Researcher: The target is GldC, a bacterial gliding motility protein. The site is mostly helical, with a strand and some loop residues, and the binder is a nanobody.

Target sequence: MMKKTRITIDVTLDKNHVPDQLSWSAPDGGIDKQETHAMFLSTWDKQAQESARIDLWTKEMPVDQMRVFVHQTLVGIRNSYMKATQDVEMGEAFQQFCDYFSSEHKLGKAQKTKDSN

Starting nanobody: QVQLQESGGGSVQAGGSLRLSCVASGSISRISDWDWYRQAPGKQRELVAGINLLRMAFYGDFVKGRFTISRDNAKNTVYLQMDSLKPEDTAVYYCAAETESYDTGVELYWGHGTQVTVSS

Modeller: All structures and binding outcomes here are computed, and none has been checked by experiment. Numbering is sequential along each chain, with no antibody scheme. Each variant is compared with the baseline, the best design so far.

Researcher: The first variant is Thr104Glu + Leu108Ile, in the binder's CDR3 loop. What do the old residues touch?

Modeller: That is unknown, as the starting design has no reliable pose. With the edits, predicted binding is stronger, and this becomes the baseline. Glu104 grazes target Gly108, Lys109 and Lys112, while Ile108 brushes target Asn79. An acid may suit those lysines, but such faint contacts explain little.

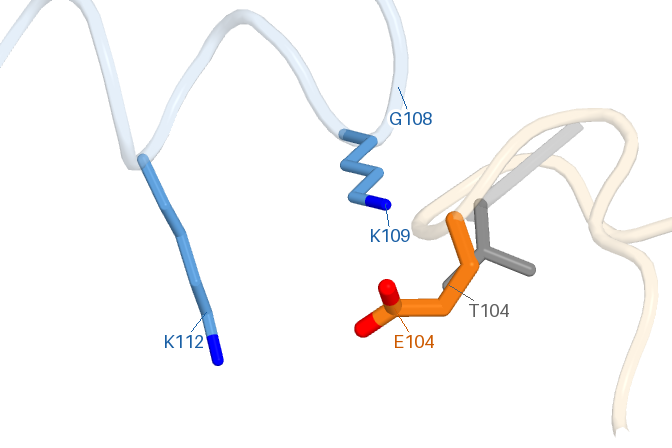
Thr104Glu near target Gly108, Lys109 and Lys112, with the old side chain gray, the new one orange and target residues blue. Throughout, dashed lines are the polar contacts of just the one model drawn; the text follows the consensus of the predictions, so the two can differ.

Researcher: What about Phe58Trp + Val106Ile + Glu107Ser? Phe58, in CDR2, rests on target Lys83. In CDR3, Val106 packs against target Gln72 and Val75, and Glu107 forms a salt bridge with target Lys109.

Modeller: Predicted affinity is lower, and no dependable pose emerges. Serine cannot keep the salt bridge, and the larger side chains may crowd their neighbours, but these effects cannot be separated.

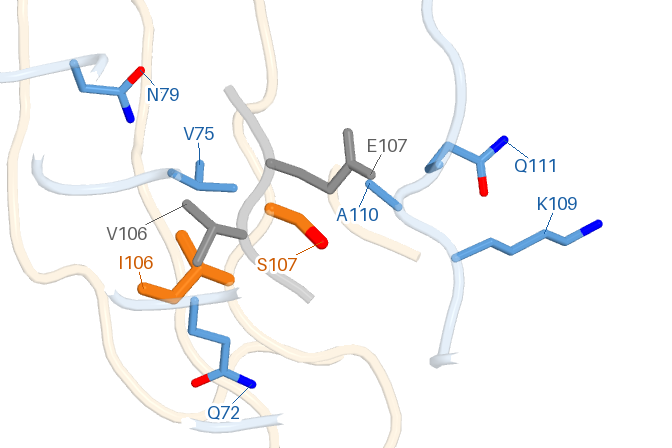
Val106Ile and Glu107Ser with target residues including Gln72, Val75 and Lys109.

Researcher: And Arg55Tyr + Glu107Leu? Arg55, in CDR2, hydrogen-bonds to the backbone of target Asp28, and Glu107 pairs with target Lys109.

Modeller: Predicted binding is about the same, so the baseline stays. Tyr55 lies against target Asp28 and Gly29, and Leu107 against target Gln111, while binder Tyr102 leaves target Val68. New packing may offset the lost interactions.

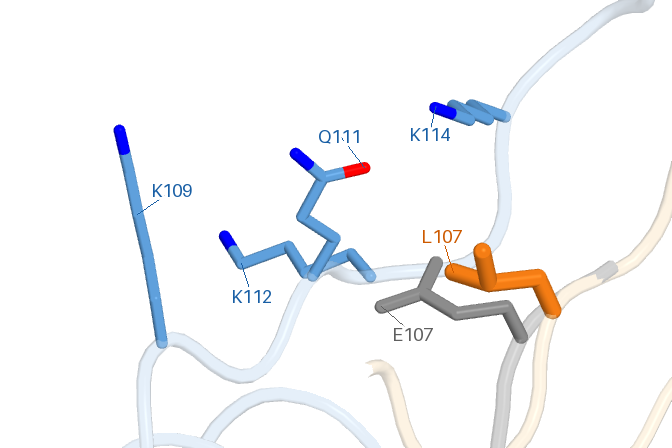
Glu107Leu beside target Lys109, Gln111 and Lys112.

Researcher: Next is Leu53Met + Leu54Val + Phe58Leu, all in CDR2. Leu53 only skims target Gly29 and Ile31, Leu54 packs against target Ile7 and Ala26, and Phe58 meets target Lys83.

Modeller: Predicted affinity is higher, and all three carry forward. Met53 and Val54 both settle on Trp24 in the target's strand, with Val54 also touching target Ala26 and Gly29. Leu58 has no lasting contact. Covering tryptophan's broad hydrophobic ring plausibly helps, though no single edit can take the credit.

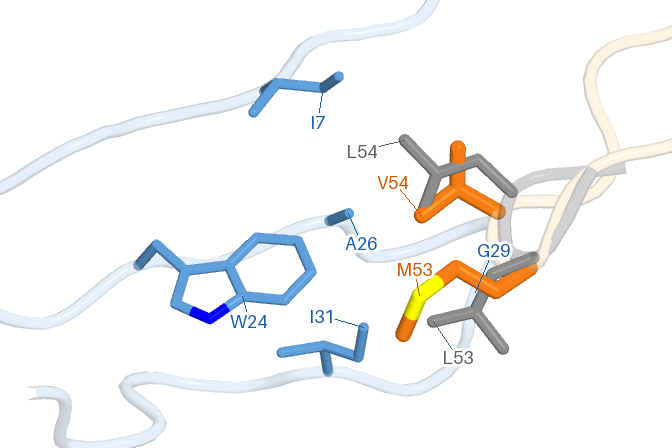
Leu54Val and Leu53Met among target Ile7, Trp24, Ala26, Gly29 and Ile31.

Researcher: How does Asp35Glu + Glu98Phe + Tyr102Ile fare? Asp35, in CDR1, has a salt bridge to target Lys83. In CDR3, Glu98 hydrogen-bonds to target Asn79, and Tyr102 leans on target Val68.

Modeller: Predicted binding is far weaker, with no trustworthy pose. Phenylalanine cannot replace glutamate's hydrogen bond, which may contribute, but three contacting residues change at once.

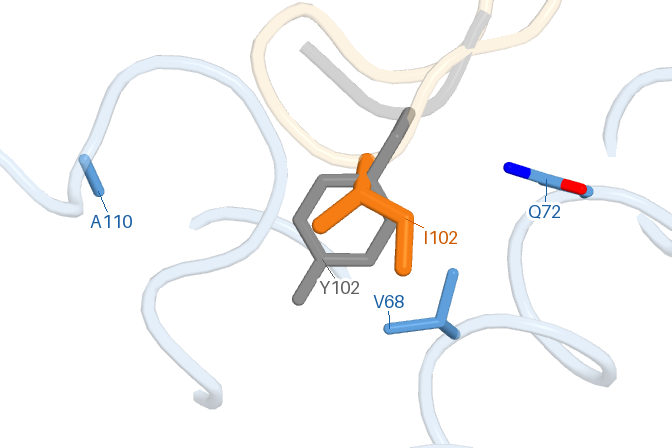
Tyr102Ile near target Val68, Gln72 and Ala110.

Researcher: What does Met53Arg do alone, where methionine rests on target Trp24?

Modeller: It leaves predicted affinity essentially unchanged, and Met53 stays. Arginine packs on the same tryptophan. Both side chains are long and flexible, so reach may matter more than charge here.

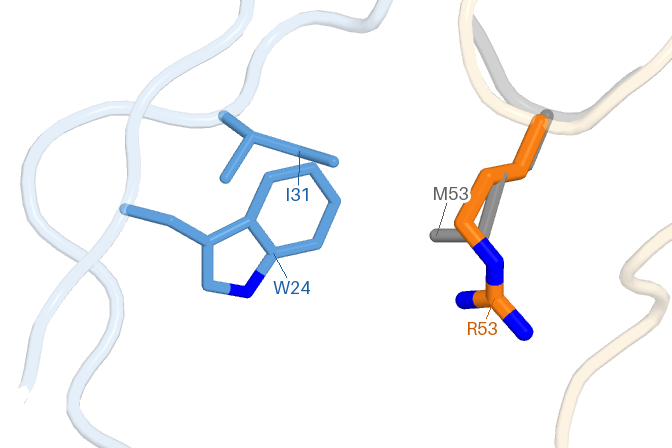
Met53Arg beside target Trp24 and Ile31.

Researcher: Consider Asp35Leu + Val54Ile + Met56Ala. Asp35 pairs with target Lys83, Val54 touches target Trp24, Ala26 and Gly29, and Met56 in CDR2 contacts target Ile7.

Modeller: There is little change in predicted binding, and the baseline holds. Leu35 still packs against target Lys83, and Ile54 takes over target Ile7 as Ala56 loses contact. Binder Glu98 gains a salt bridge to target Lys83 but drops its hydrogen bond to target Asn79, and binder Tyr102 leaves target Val68. Neighbours seem able to cover for one another.

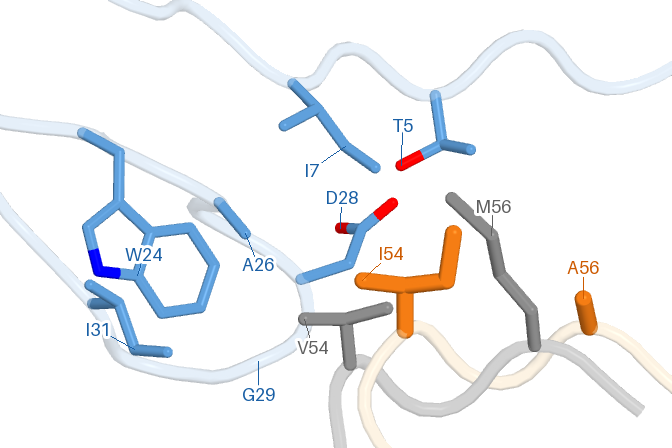
Val54Ile and Met56Ala with target residues including Ile7, Trp24 and Ala26.

Researcher: Then Arg55Phe + Ile108Phe? Arg55 bonds to the backbone of target Asp28, and Ile108 now packs against target Asn79.

Modeller: This pair gives lower predicted affinity. Phe55 rests on target Gly29, while Phe108 finds no stable partner. Binder Val54 loses target Gly29, and binder Glu98 loses its hydrogen bond to target Asn79. Since tyrosine was tolerated at 55 in another combination, the ring at 108 may be the problem, but that is unproven.

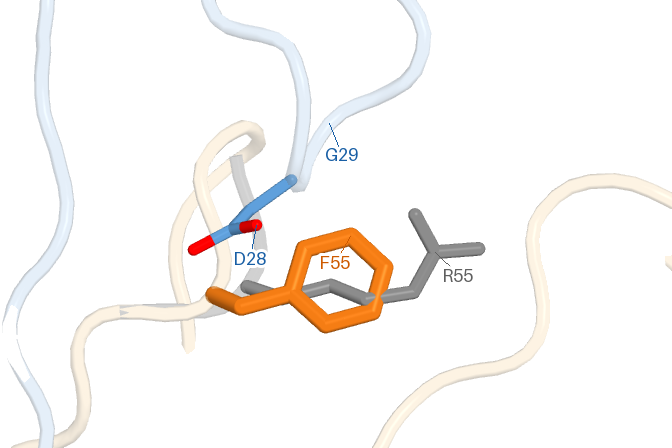
Arg55Phe next to target Asp28 and Gly29.

Researcher: What if that arginine, with its hydrogen bond to target Asp28, changes alone, as Arg55Ser?

Modeller: Predicted binding is comparable, and the baseline keeps arginine. Serine also hydrogen-bonds to that backbone, suggesting that neither length nor positive charge is needed here.

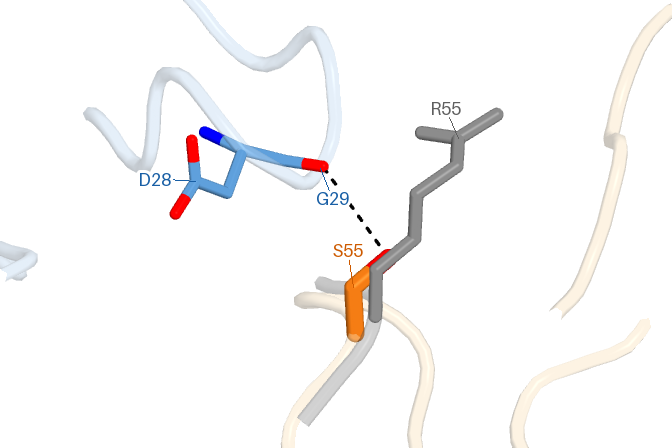
Arg55Ser next to target Asp28 and Gly29.

Researcher: And Ser101Phe in CDR3? The serine only grazes target Gln72.

Modeller: Binding is predicted to be weaker. Phenylalanine makes no better contact with that glutamine, while binder Tyr102 loses target Val68 and binder Val106 loses target Gln72. The bulky ring probably disturbs how the loop sits.

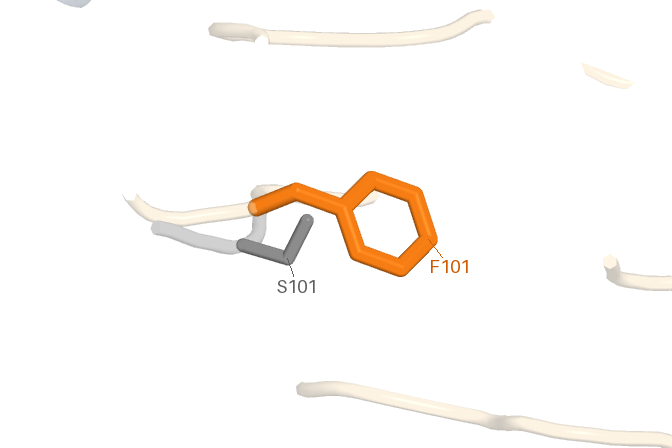
Ser101Phe, with no target residue close enough to be drawn.

Researcher: Next door is Glu100Tyr. That glutamate has no consistent contact with the target.

Modeller: Predicted affinity is much higher, making this the new baseline. Tyr100 packs against target Gln72. Further along, binder Tyr102 gains backbone and side-chain hydrogen bonds to target Gln111, and binder Asp103 bonds to it too. The gain belongs to this one edit, and the ring probably seats the loop so its neighbours can engage.

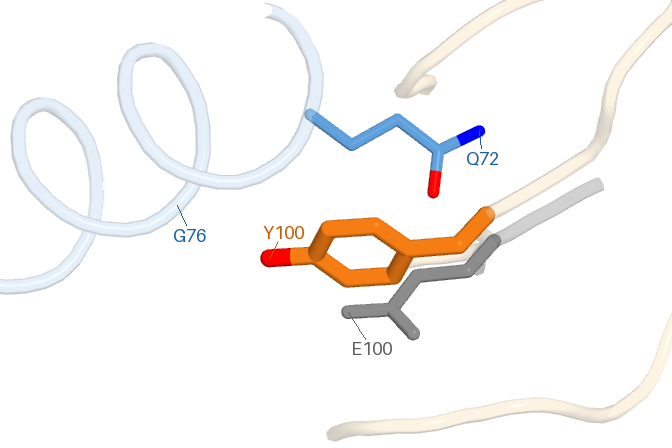
Glu100Tyr beside target Gln72 and Gly76.

Researcher: What about Val54Gly + Ser101Thr + Asp103Gly? Val54 covers target Trp24, Ala26 and Gly29. Ser101 now has a backbone hydrogen bond with target Gln72, and Asp103 bonds to target Gln111 and rests on target Lys112.

Modeller: Predicted binding is much weaker. The pose shifts, and all three new residues make only glancing contact. Binder Asp35 stops packing on target Lys83, and binder Glu98 leaves target Asn79. The glycines remove contacting side chains and may loosen both loops, though threonine could contribute too.

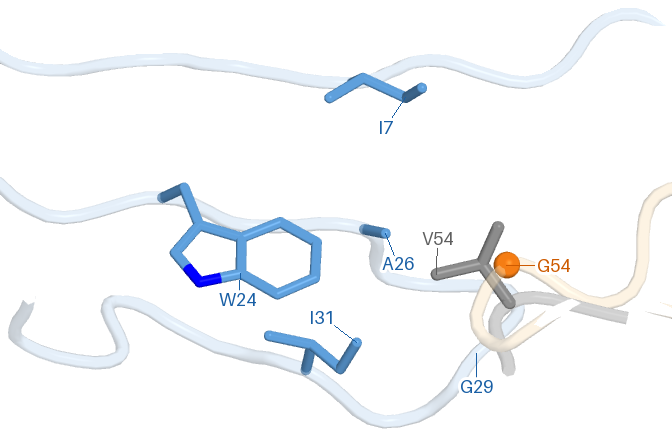
Val54Gly near target Trp24, Ala26 and Gly29.

Researcher: How about Glu107Ala alone? Glu107 both packs against target Lys109 and forms a salt bridge with it.

Modeller: Predicted affinity comes out lower. Alanine has no steady partner. Binder Tyr102 loses its packing and Asp103 its hydrogen bond with target Gln111, and binder Glu104 loses a salt bridge to target Lys112. Leucine was tolerated in an earlier pair, so a side chain that reaches the target may be what steadies this stretch, with charge not strictly required.

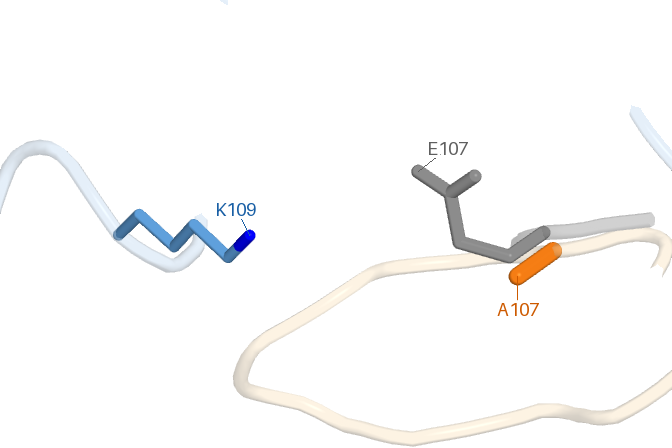
Glu107Ala beside target Lys109.

Researcher: Take Tyr102Asp + Glu104Leu. Tyr102 packs against target Val68 and Gln111 and hydrogen-bonds to the latter, while Glu104 pairs with target Lys112.

Modeller: The prediction is far weaker binding. Asp102 makes no lasting contact. Leu104 instead meets target Val68 and forms a backbone hydrogen bond with target Gln72, and binder Ile108 packs on target Asn79. However, binder Ser101 and Asp103 lose their bonds to target Gln72 and Gln111. The new contacts apparently cannot replace the tyrosine's interactions and the charge pair.

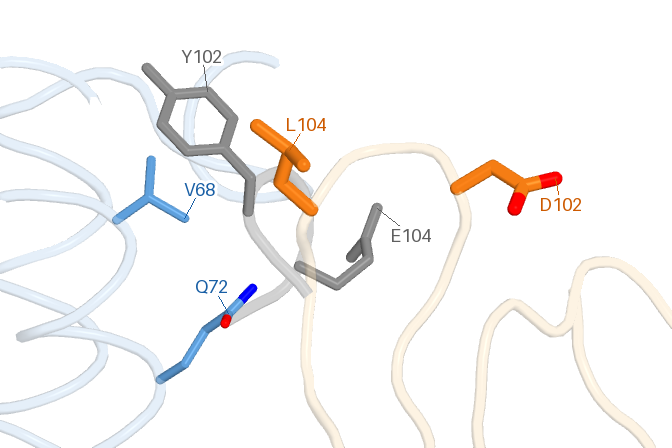
Tyr102Asp and Glu104Leu near target Val68 and Gln72, with the old binder laid onto the new pose.

Researcher: And Tyr100Leu + Ser101Pro? Both old residues engage target Gln72, by packing and a backbone hydrogen bond respectively.

Modeller: Affinity is predicted to be far lower. The pose moves, Leu100 loses steady contact, and Pro101 only brushes the glutamine. Binder Tyr102 and Asp103 both lose hydrogen bonds to target Gln111. Leucine lacks the flat ring, and proline restricts the backbone and has no amide hydrogen, so either could unseat the loop.

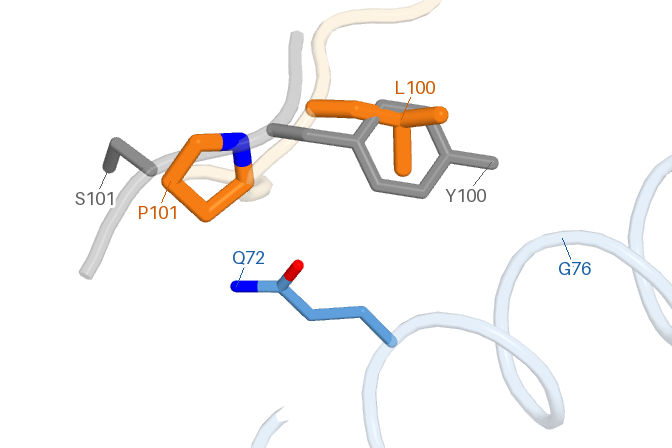
Tyr100Leu and Ser101Pro beside target Gln72 and Gly76.

Researcher: What happens with Glu98Lys + Tyr100Arg + Ile108Asn? Glu98 hydrogen-bonds to target Asn79 and now pairs with target Lys83, Tyr100 rests on target Gln72, and Ile108 skims target Asn79.

Modeller: Much weaker binding is predicted, and no reliable pose remains. Added positive charge near target Lys83 is plausibly repulsive, although the lost ring and the edit at 108 may also count.

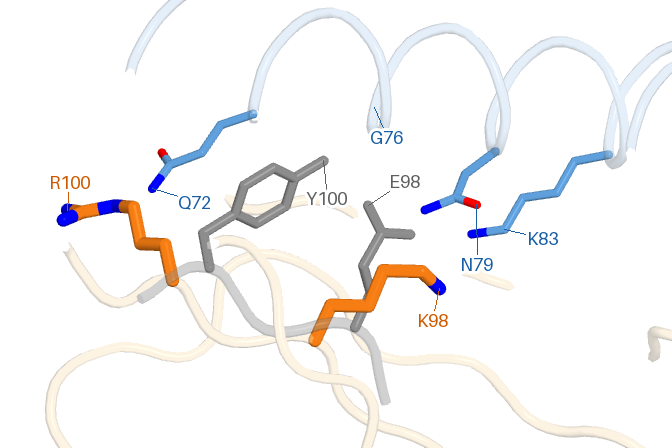
Glu98Lys and Tyr100Arg with target Gln72, Gly76, Asn79 and Lys83.

Researcher: Which design is best overall?

Modeller: The one carrying Leu53Met + Leu54Val + Phe58Leu + Glu100Tyr + Thr104Glu + Leu108Ile. Its modelled interface is confident, and its predicted affinity is far higher than at the start.

Final nanobody: QVQLQESGGGSVQAGGSLRLSCVASGSISRISDWDWYRQAPGKQRELVAGINMVRMALYGDFVKGRFTISRDNAKNTVYLQMDSLKPEDTAVYYCAAETYSYDEGVEIYWGHGTQVTVSS

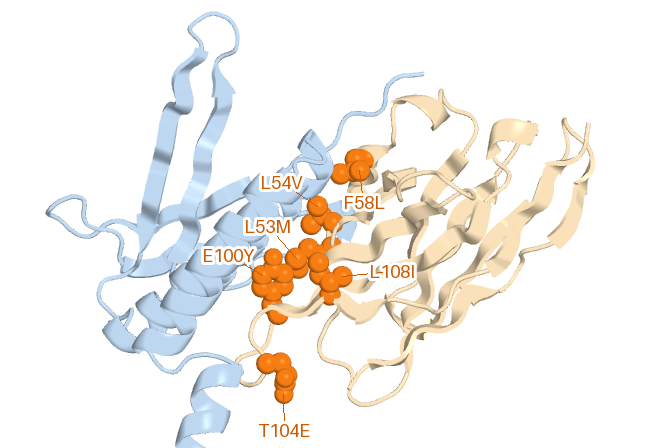
The whole final complex, with the target pale blue, the binder pale orange and side chains that differ from the start as orange spheres.

Researcher: So what does this target want from a binder?

Modeller: The predictions favor a well-seated CDR3, with Tyr100 on target Gln72, a small Ser101, Tyr102 spanning target Val68 and Gln111, and Val106 against target Gln72 and Val75. Tyr100 has the clearest individual support.

They also favor acids facing the target's lysines. Binder Asp33, Asp35 and Glu98 pair with target Lys83, which framework Leu47 also touches, though Asp35 appears replaceable. Binder Glu104 pairs with target Lys112 and Glu107 with target Lys109. Binder Glu98 and Asp103 add hydrogen bonds to target Asn79 and Gln111 respectively.

CDR2 is more forgiving. It suits a long side chain at 53 and a branched hydrophobic one at 54, around target Trp24, Ala26 and Ile7, while 55 accepts arginine or serine.

The predictions argue against phenylalanine at 101 and alanine at 107. On evidence from combined edits only, they also disfavor glycine at 54 and 103, proline at 101, replacing either tyrosine at 100 or 102, and positive charge at 98 and 100.